User: How can a binder cover an exposed hydrophobic patch when acidic and polar side chains border it? That is the problem on this helical face of the SCAN box domain of human zinc finger and SCAN domain-containing protein 22.

Target: RLRFRHFRYEEASGPHEALAHLRALCCQWLQPEAHSKEQILELLVLEQFLGALPPEIQAWVGAQSPKSGEEAAVLVEDLTQVL

Starting minibinder, 73 residues: ESAFARDIAELARMFLKRMDDYPDDERARALKPDMLAALEEPDPDIRSELLQKHMRQFIAWLREYKRREAAAQ

Expert: Burying nonpolar surface generally helps, while polar groups that lose water need new partners. Here binder helices 1 and 3 cover target W60, L79, V82 and L83, with the target's acidic E56 and D78 alongside. All structures and binding effects are computational predictions, not measurements. Each step alters the incumbent, the best binder so far.

User: Gain, loss or no change from D7→P/R18→K/M19→I/P44→E?

Expert: A predicted loss. P7 trades target P55 and E56 for A59, and K18 lacks arginine's hydrogen bond to the target's V82 backbone. Binder positions 19 and 44 make no steady contact. Proline may distort helix 1, which would fit L11 slipping off target W60 and L79.

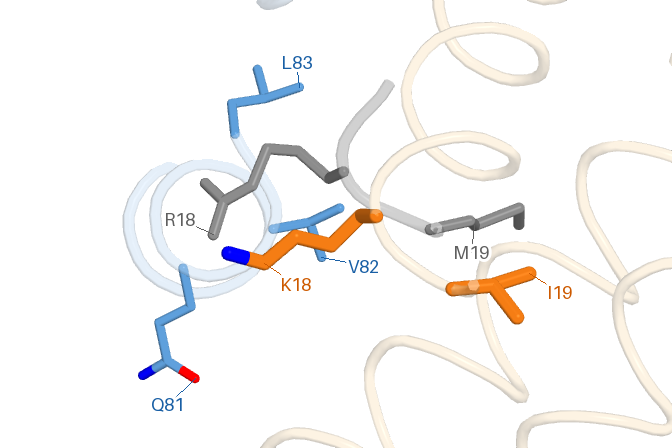
R18→K and M19→I are shown near target Q81, V82 and L83, with old side chains gray, new ones orange and target residues blue. Here and below, any dashes link polar atoms that lie close in one sampled model; the text goes by what most predictions agree on, which may be fewer bonds.

User: Should I expect D7→A/F15→L/Q52→M/R56→A to leave binding intact, or alter it?

Expert: Expect it roughly intact, so the starting design stays. Binder positions 52 and 56 lose their hydrogen bonds to target Q64, and L15 no longer reaches target L79 or V82. New contacts, including M52 against target A63, may compensate.

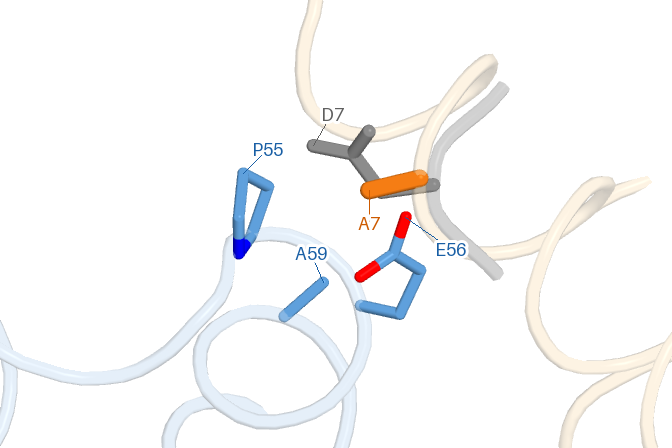
D7→A is shown with target P55, E56 and A59.

User: What consequence does F4→I/K66→Q have for binding?

Expert: It probably weakens, by prediction. F4 lies across target A59 and A63, whereas I4 only grazes the former. Small alanines plausibly leave room that a broad ring fills better. Q66 gains a hydrogen bond to target Q81, but the pair is dropped.

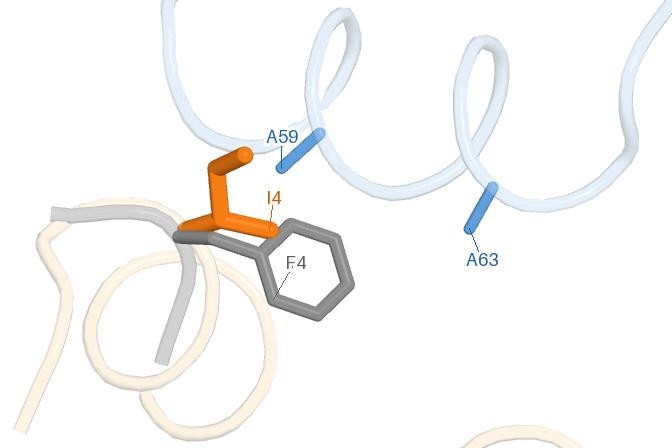
F4→I is shown with target A59 and A63.

User: Gain, loss or no change from M14→R/L62→F?

Expert: A predicted gain, and both changes enter the incumbent. Like methionine, R14 rests against target L83, but it also forms a salt bridge with target E56. Its long stem and charged tip seem suited to this boundary between nonpolar and acidic surface. F62 covers target Q81 and V82, as leucine does. This step cannot divide the credit.

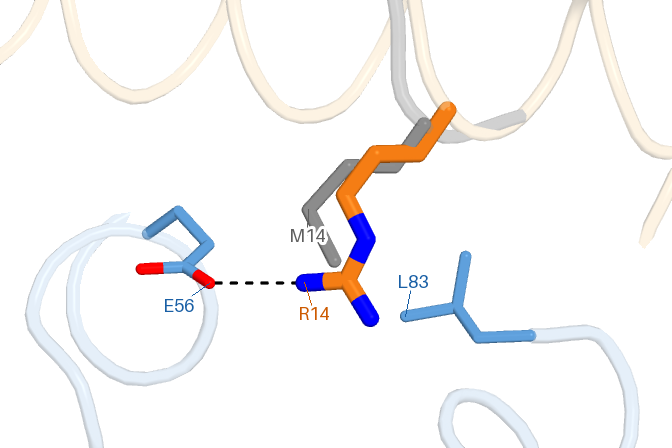
M14→R is shown with target E56 and L83.

User: Should I expect Q52→L to preserve binding, or shift it?

Expert: Expect a slight shift for the better, and L52 is carried forward. It gives up a hydrogen bond to target Q64 and settles against target W60 and A63. Burying nonpolar surface here is apparently worth a little more than a bond for which water competes.

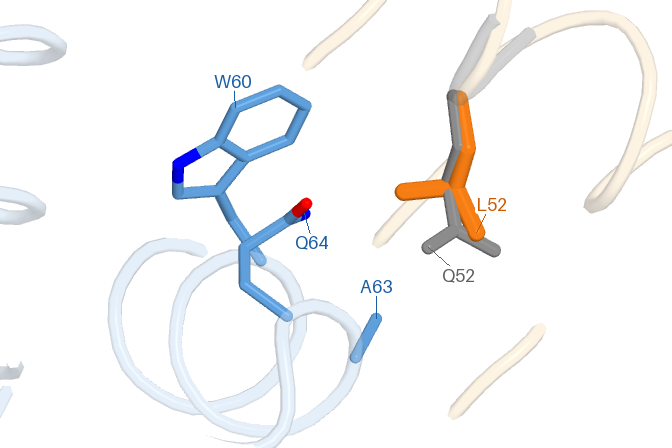
Q52→L is shown with target W60, A63 and Q64.

User: What does F4→Y/L52→R do to binding?

Expert: Predicted binding weakens. Both residues keep their target neighbours, but R56 loses its hydrogen bond to target Q64, and L11 leaves target L83. Placing a hydroxyl and a charge against largely nonpolar surface may cost more in lost hydration than it returns.

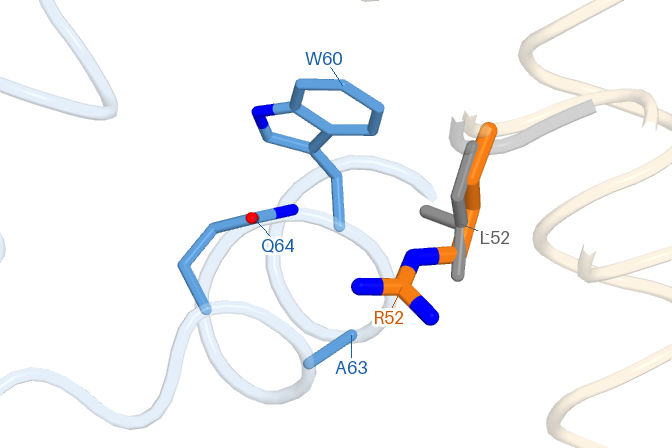
L52→R is shown with target W60, A63 and Q64.

User: Gain, loss or no change from R56→Y?

Expert: A computed loss. R56 lies against target W60 and hydrogen-bonds to target Q64, while tyrosine merely brushes the latter. The binder's L52 and M55 also lose touch with target W60, suggesting that the rigid ring unsettles the surrounding packing.

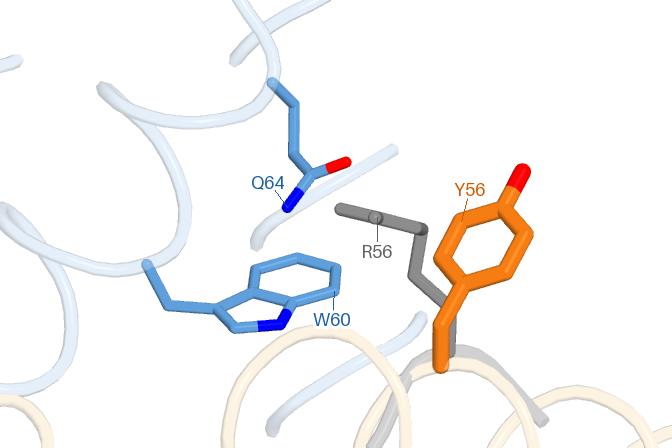
R56→Y is shown with target W60 and Q64.

User: Would D7→N/F62→L leave binding intact, or alter it?

Expert: It is predicted to stay about the same, so the incumbent stands. N7 keeps aspartate's contacts with target P55 and E56. L62 holds target V82 but releases Q81, whose backbone gains a hydrogen bond from binder K66. The ring at binder position 62 seems dispensable in this setting.

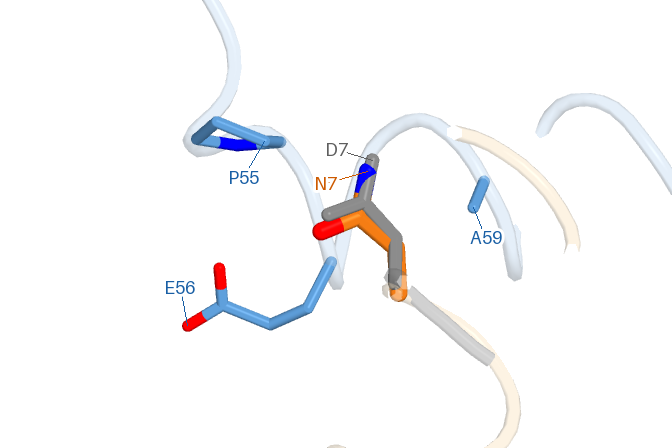
D7→N is shown with target P55, E56 and A59.

User: What consequence does D7→N/E10→A/E40→R/R63→K have?

Expert: Modelled binding becomes stronger, and all four changes join the incumbent. A10 touches target E56, where E10 has no steady contact, and N7 keeps the same partners. K63 preserves the salt bridge to target D78 and adds packing against it. Binder position 40 has no steady contact either way. Removing negative charge near target E56 plausibly eases repulsion, though no single change is isolated.

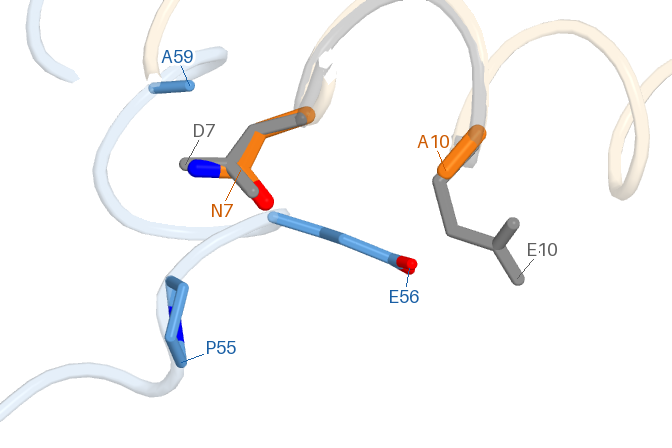
D7→N and E10→A are shown with target P55, E56 and A59.

User: Gain, loss or no change from R14→M/R56→K?

Expert: A predicted loss. M14 still touches target E56 and L83 but cannot form the salt bridge, and binder N7 and A10 lose contact with that glutamate. K56 reproduces arginine's contacts with target W60 and Q64, so the missing bridge is the likelier cause.

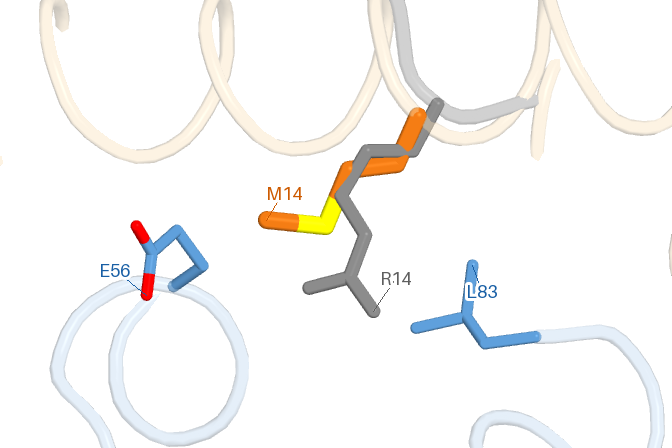
R14→M is shown with target E56 and L83.

User: Should I expect I8→L/L11→N/I59→M/F62→M to preserve binding, or shift it?

Expert: Expect a large shift for the worse. L11 spans target E56, W60, L79 and L83, whereas N11 reaches only the glutamate, hydrogen-bonding to its backbone. L8 and M62 make only glancing contacts, although M59 stays well packed. R14's salt bridge and R18's bond to target V82 also disappear. A polar residue in the hydrophobic centre is a plausible culprit, but the four changes come together.

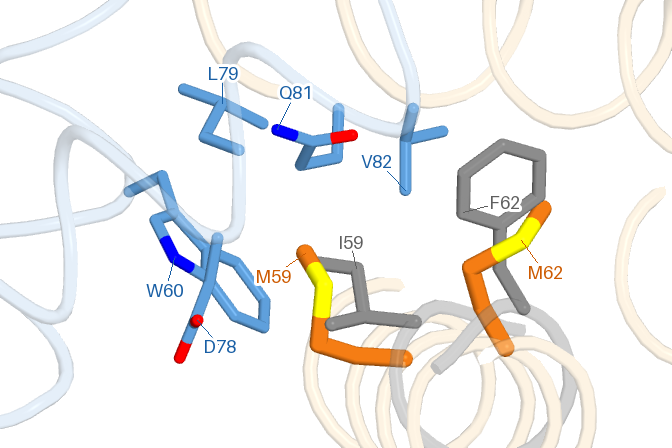
I59→M and F62→M are shown with target W60, D78, L79, Q81 and V82.

User: How does A5→S/R14→M/L52→M/K63→R affect binding?

Expert: It weakens in the prediction. M14 forfeits the bridge to target E56, M52 keeps target W60 but loses A63, and R63 bridges to target D78 without lysine's packing. Binder position 5 has no steady contact. Several losses may be adding up.

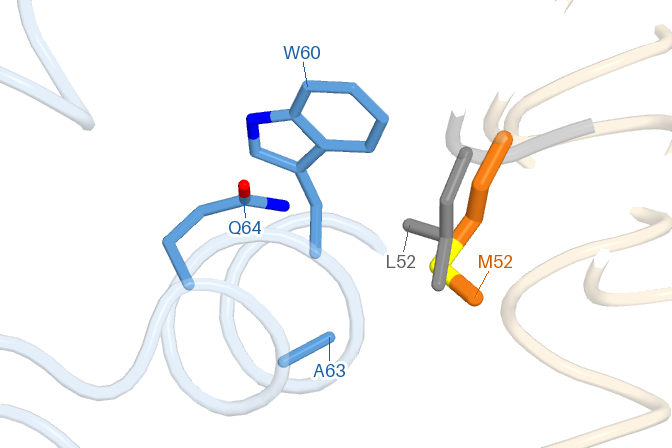
L52→M is shown with target W60, A63 and Q64.

User: Gain, loss or no change from A10→E/R40→E/F62→Y/K63→R?

Expert: A modelled loss. E10 puts negative charge close to target E56, while E40 makes no steady contact. Y62 keeps its packing and adds a hydrogen bond to the target's Q81 backbone, and R63 retains both interactions with target D78. Repulsion is a reasonable suspect, though L11 also loses target L83.

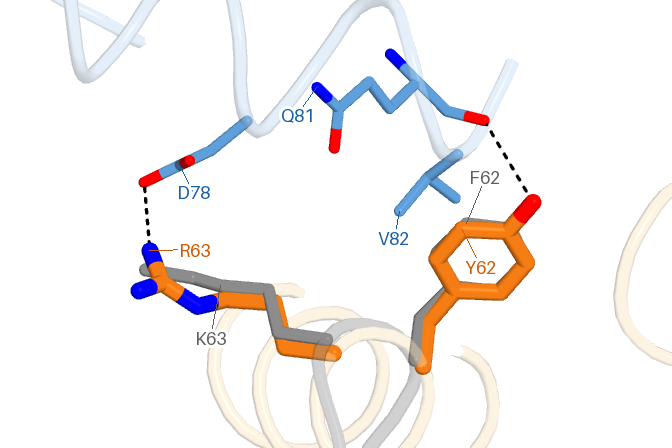
F62→Y and K63→R are shown with target D78, Q81 and V82.

User: Would R14→M/D21→E/L52→M/K63→R leave binding intact, or alter it?

Expert: Alter it for the worse, the prediction says. Again the bridge to target E56 goes, along with packing against target A63 and D78 and R56's bond to target Q64. Binder position 21 has no steady contact. The recurring loss points to the three changes shared with the A5→S step, without separating them.

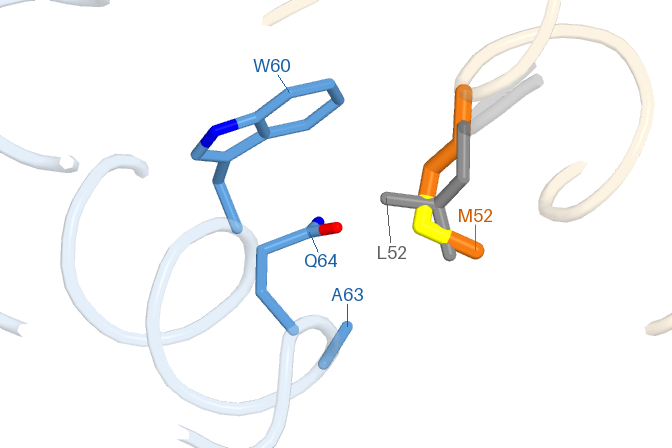
L52→M is shown with target W60, A63 and Q64.

User: What consequence does R18→K have alone?

Expert: Essentially none is predicted, and R18 stays. Lysine moves the backbone hydrogen bond from target V82 to L83 and still leans on the latter. Either long, positive donor seems adequate, which suggests that the loss in the first step owes more to its other changes, perhaps the proline.

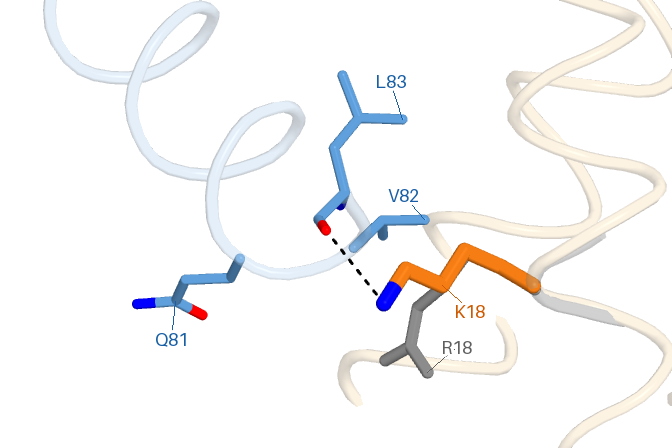
R18→K is shown with target Q81, V82 and L83.

User: Gain, loss or no change from A10→R/R18→K/H54→Y/F62→L?

Expert: No appreciable change is predicted, so none is kept. R10 adds a salt bridge to target E56, but K18 loses the backbone bond and touches only target V82. L62 still covers target Q81 and V82, and binder position 54 makes no steady contact. Gains and losses may cancel, or a second bridge to the same glutamate may add little.

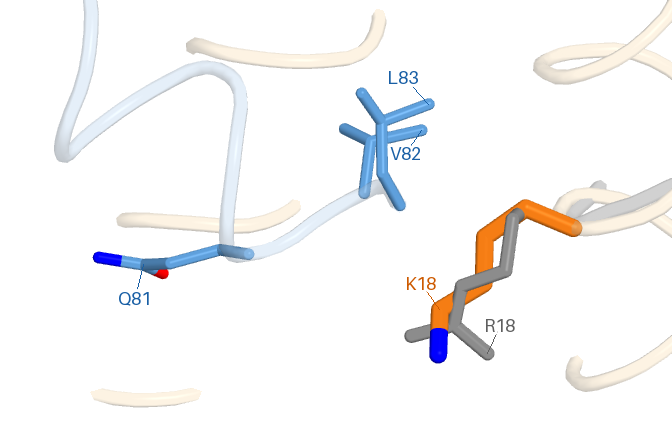
R18→K is shown with target Q81, V82 and L83.

User: Which design is best overall?

Expert: The incumbent carrying D7→N/E10→A/M14→R/E40→R/Q52→L/L62→F/R63→K. It is predicted to bind far better than the start, with moderate confidence in the modelled interface.

Final sequence: ESAFARNIAALARRFLKRMDDYPDDERARALKPDMLAALREPDPDIRSELLLKHMRQFIAWFKEYKRREAAAQ

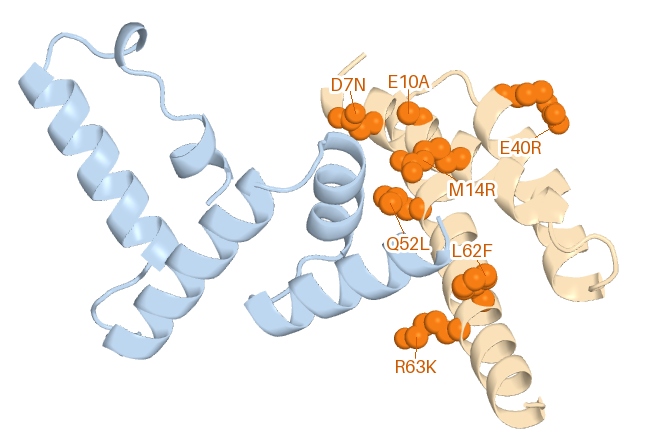
The whole final complex is shown with the target pale blue, the binder pale orange and side chains that differ from the start as orange spheres.

User: What does this target want from a binder?

Expert: The predictions favor a hydrophobic centre, with binder L11, F15, L52, M55, F58 and I59 covering target W60, L79, V82 and L83. Phenylalanine appears to suit binder position 4, while position 62 accepts phenylalanine or leucine.

Around that centre, they favor long, positive side chains that both pack and make polar contacts: R14 at target E56, K63 at target D78, and arginine or lysine at binder position 18. R56 serves target W60 and Q64, although alanine is tolerated there in one combination. Neutral residues at binder positions 7 and 10 fit well beside target E56.

They disfavor tyrosine at binder position 56. Less certainly, because the evidence comes from combined changes, they argue against proline at 7, an acid at 10, a polar residue at 11, methionine at 14 and arginine at 52.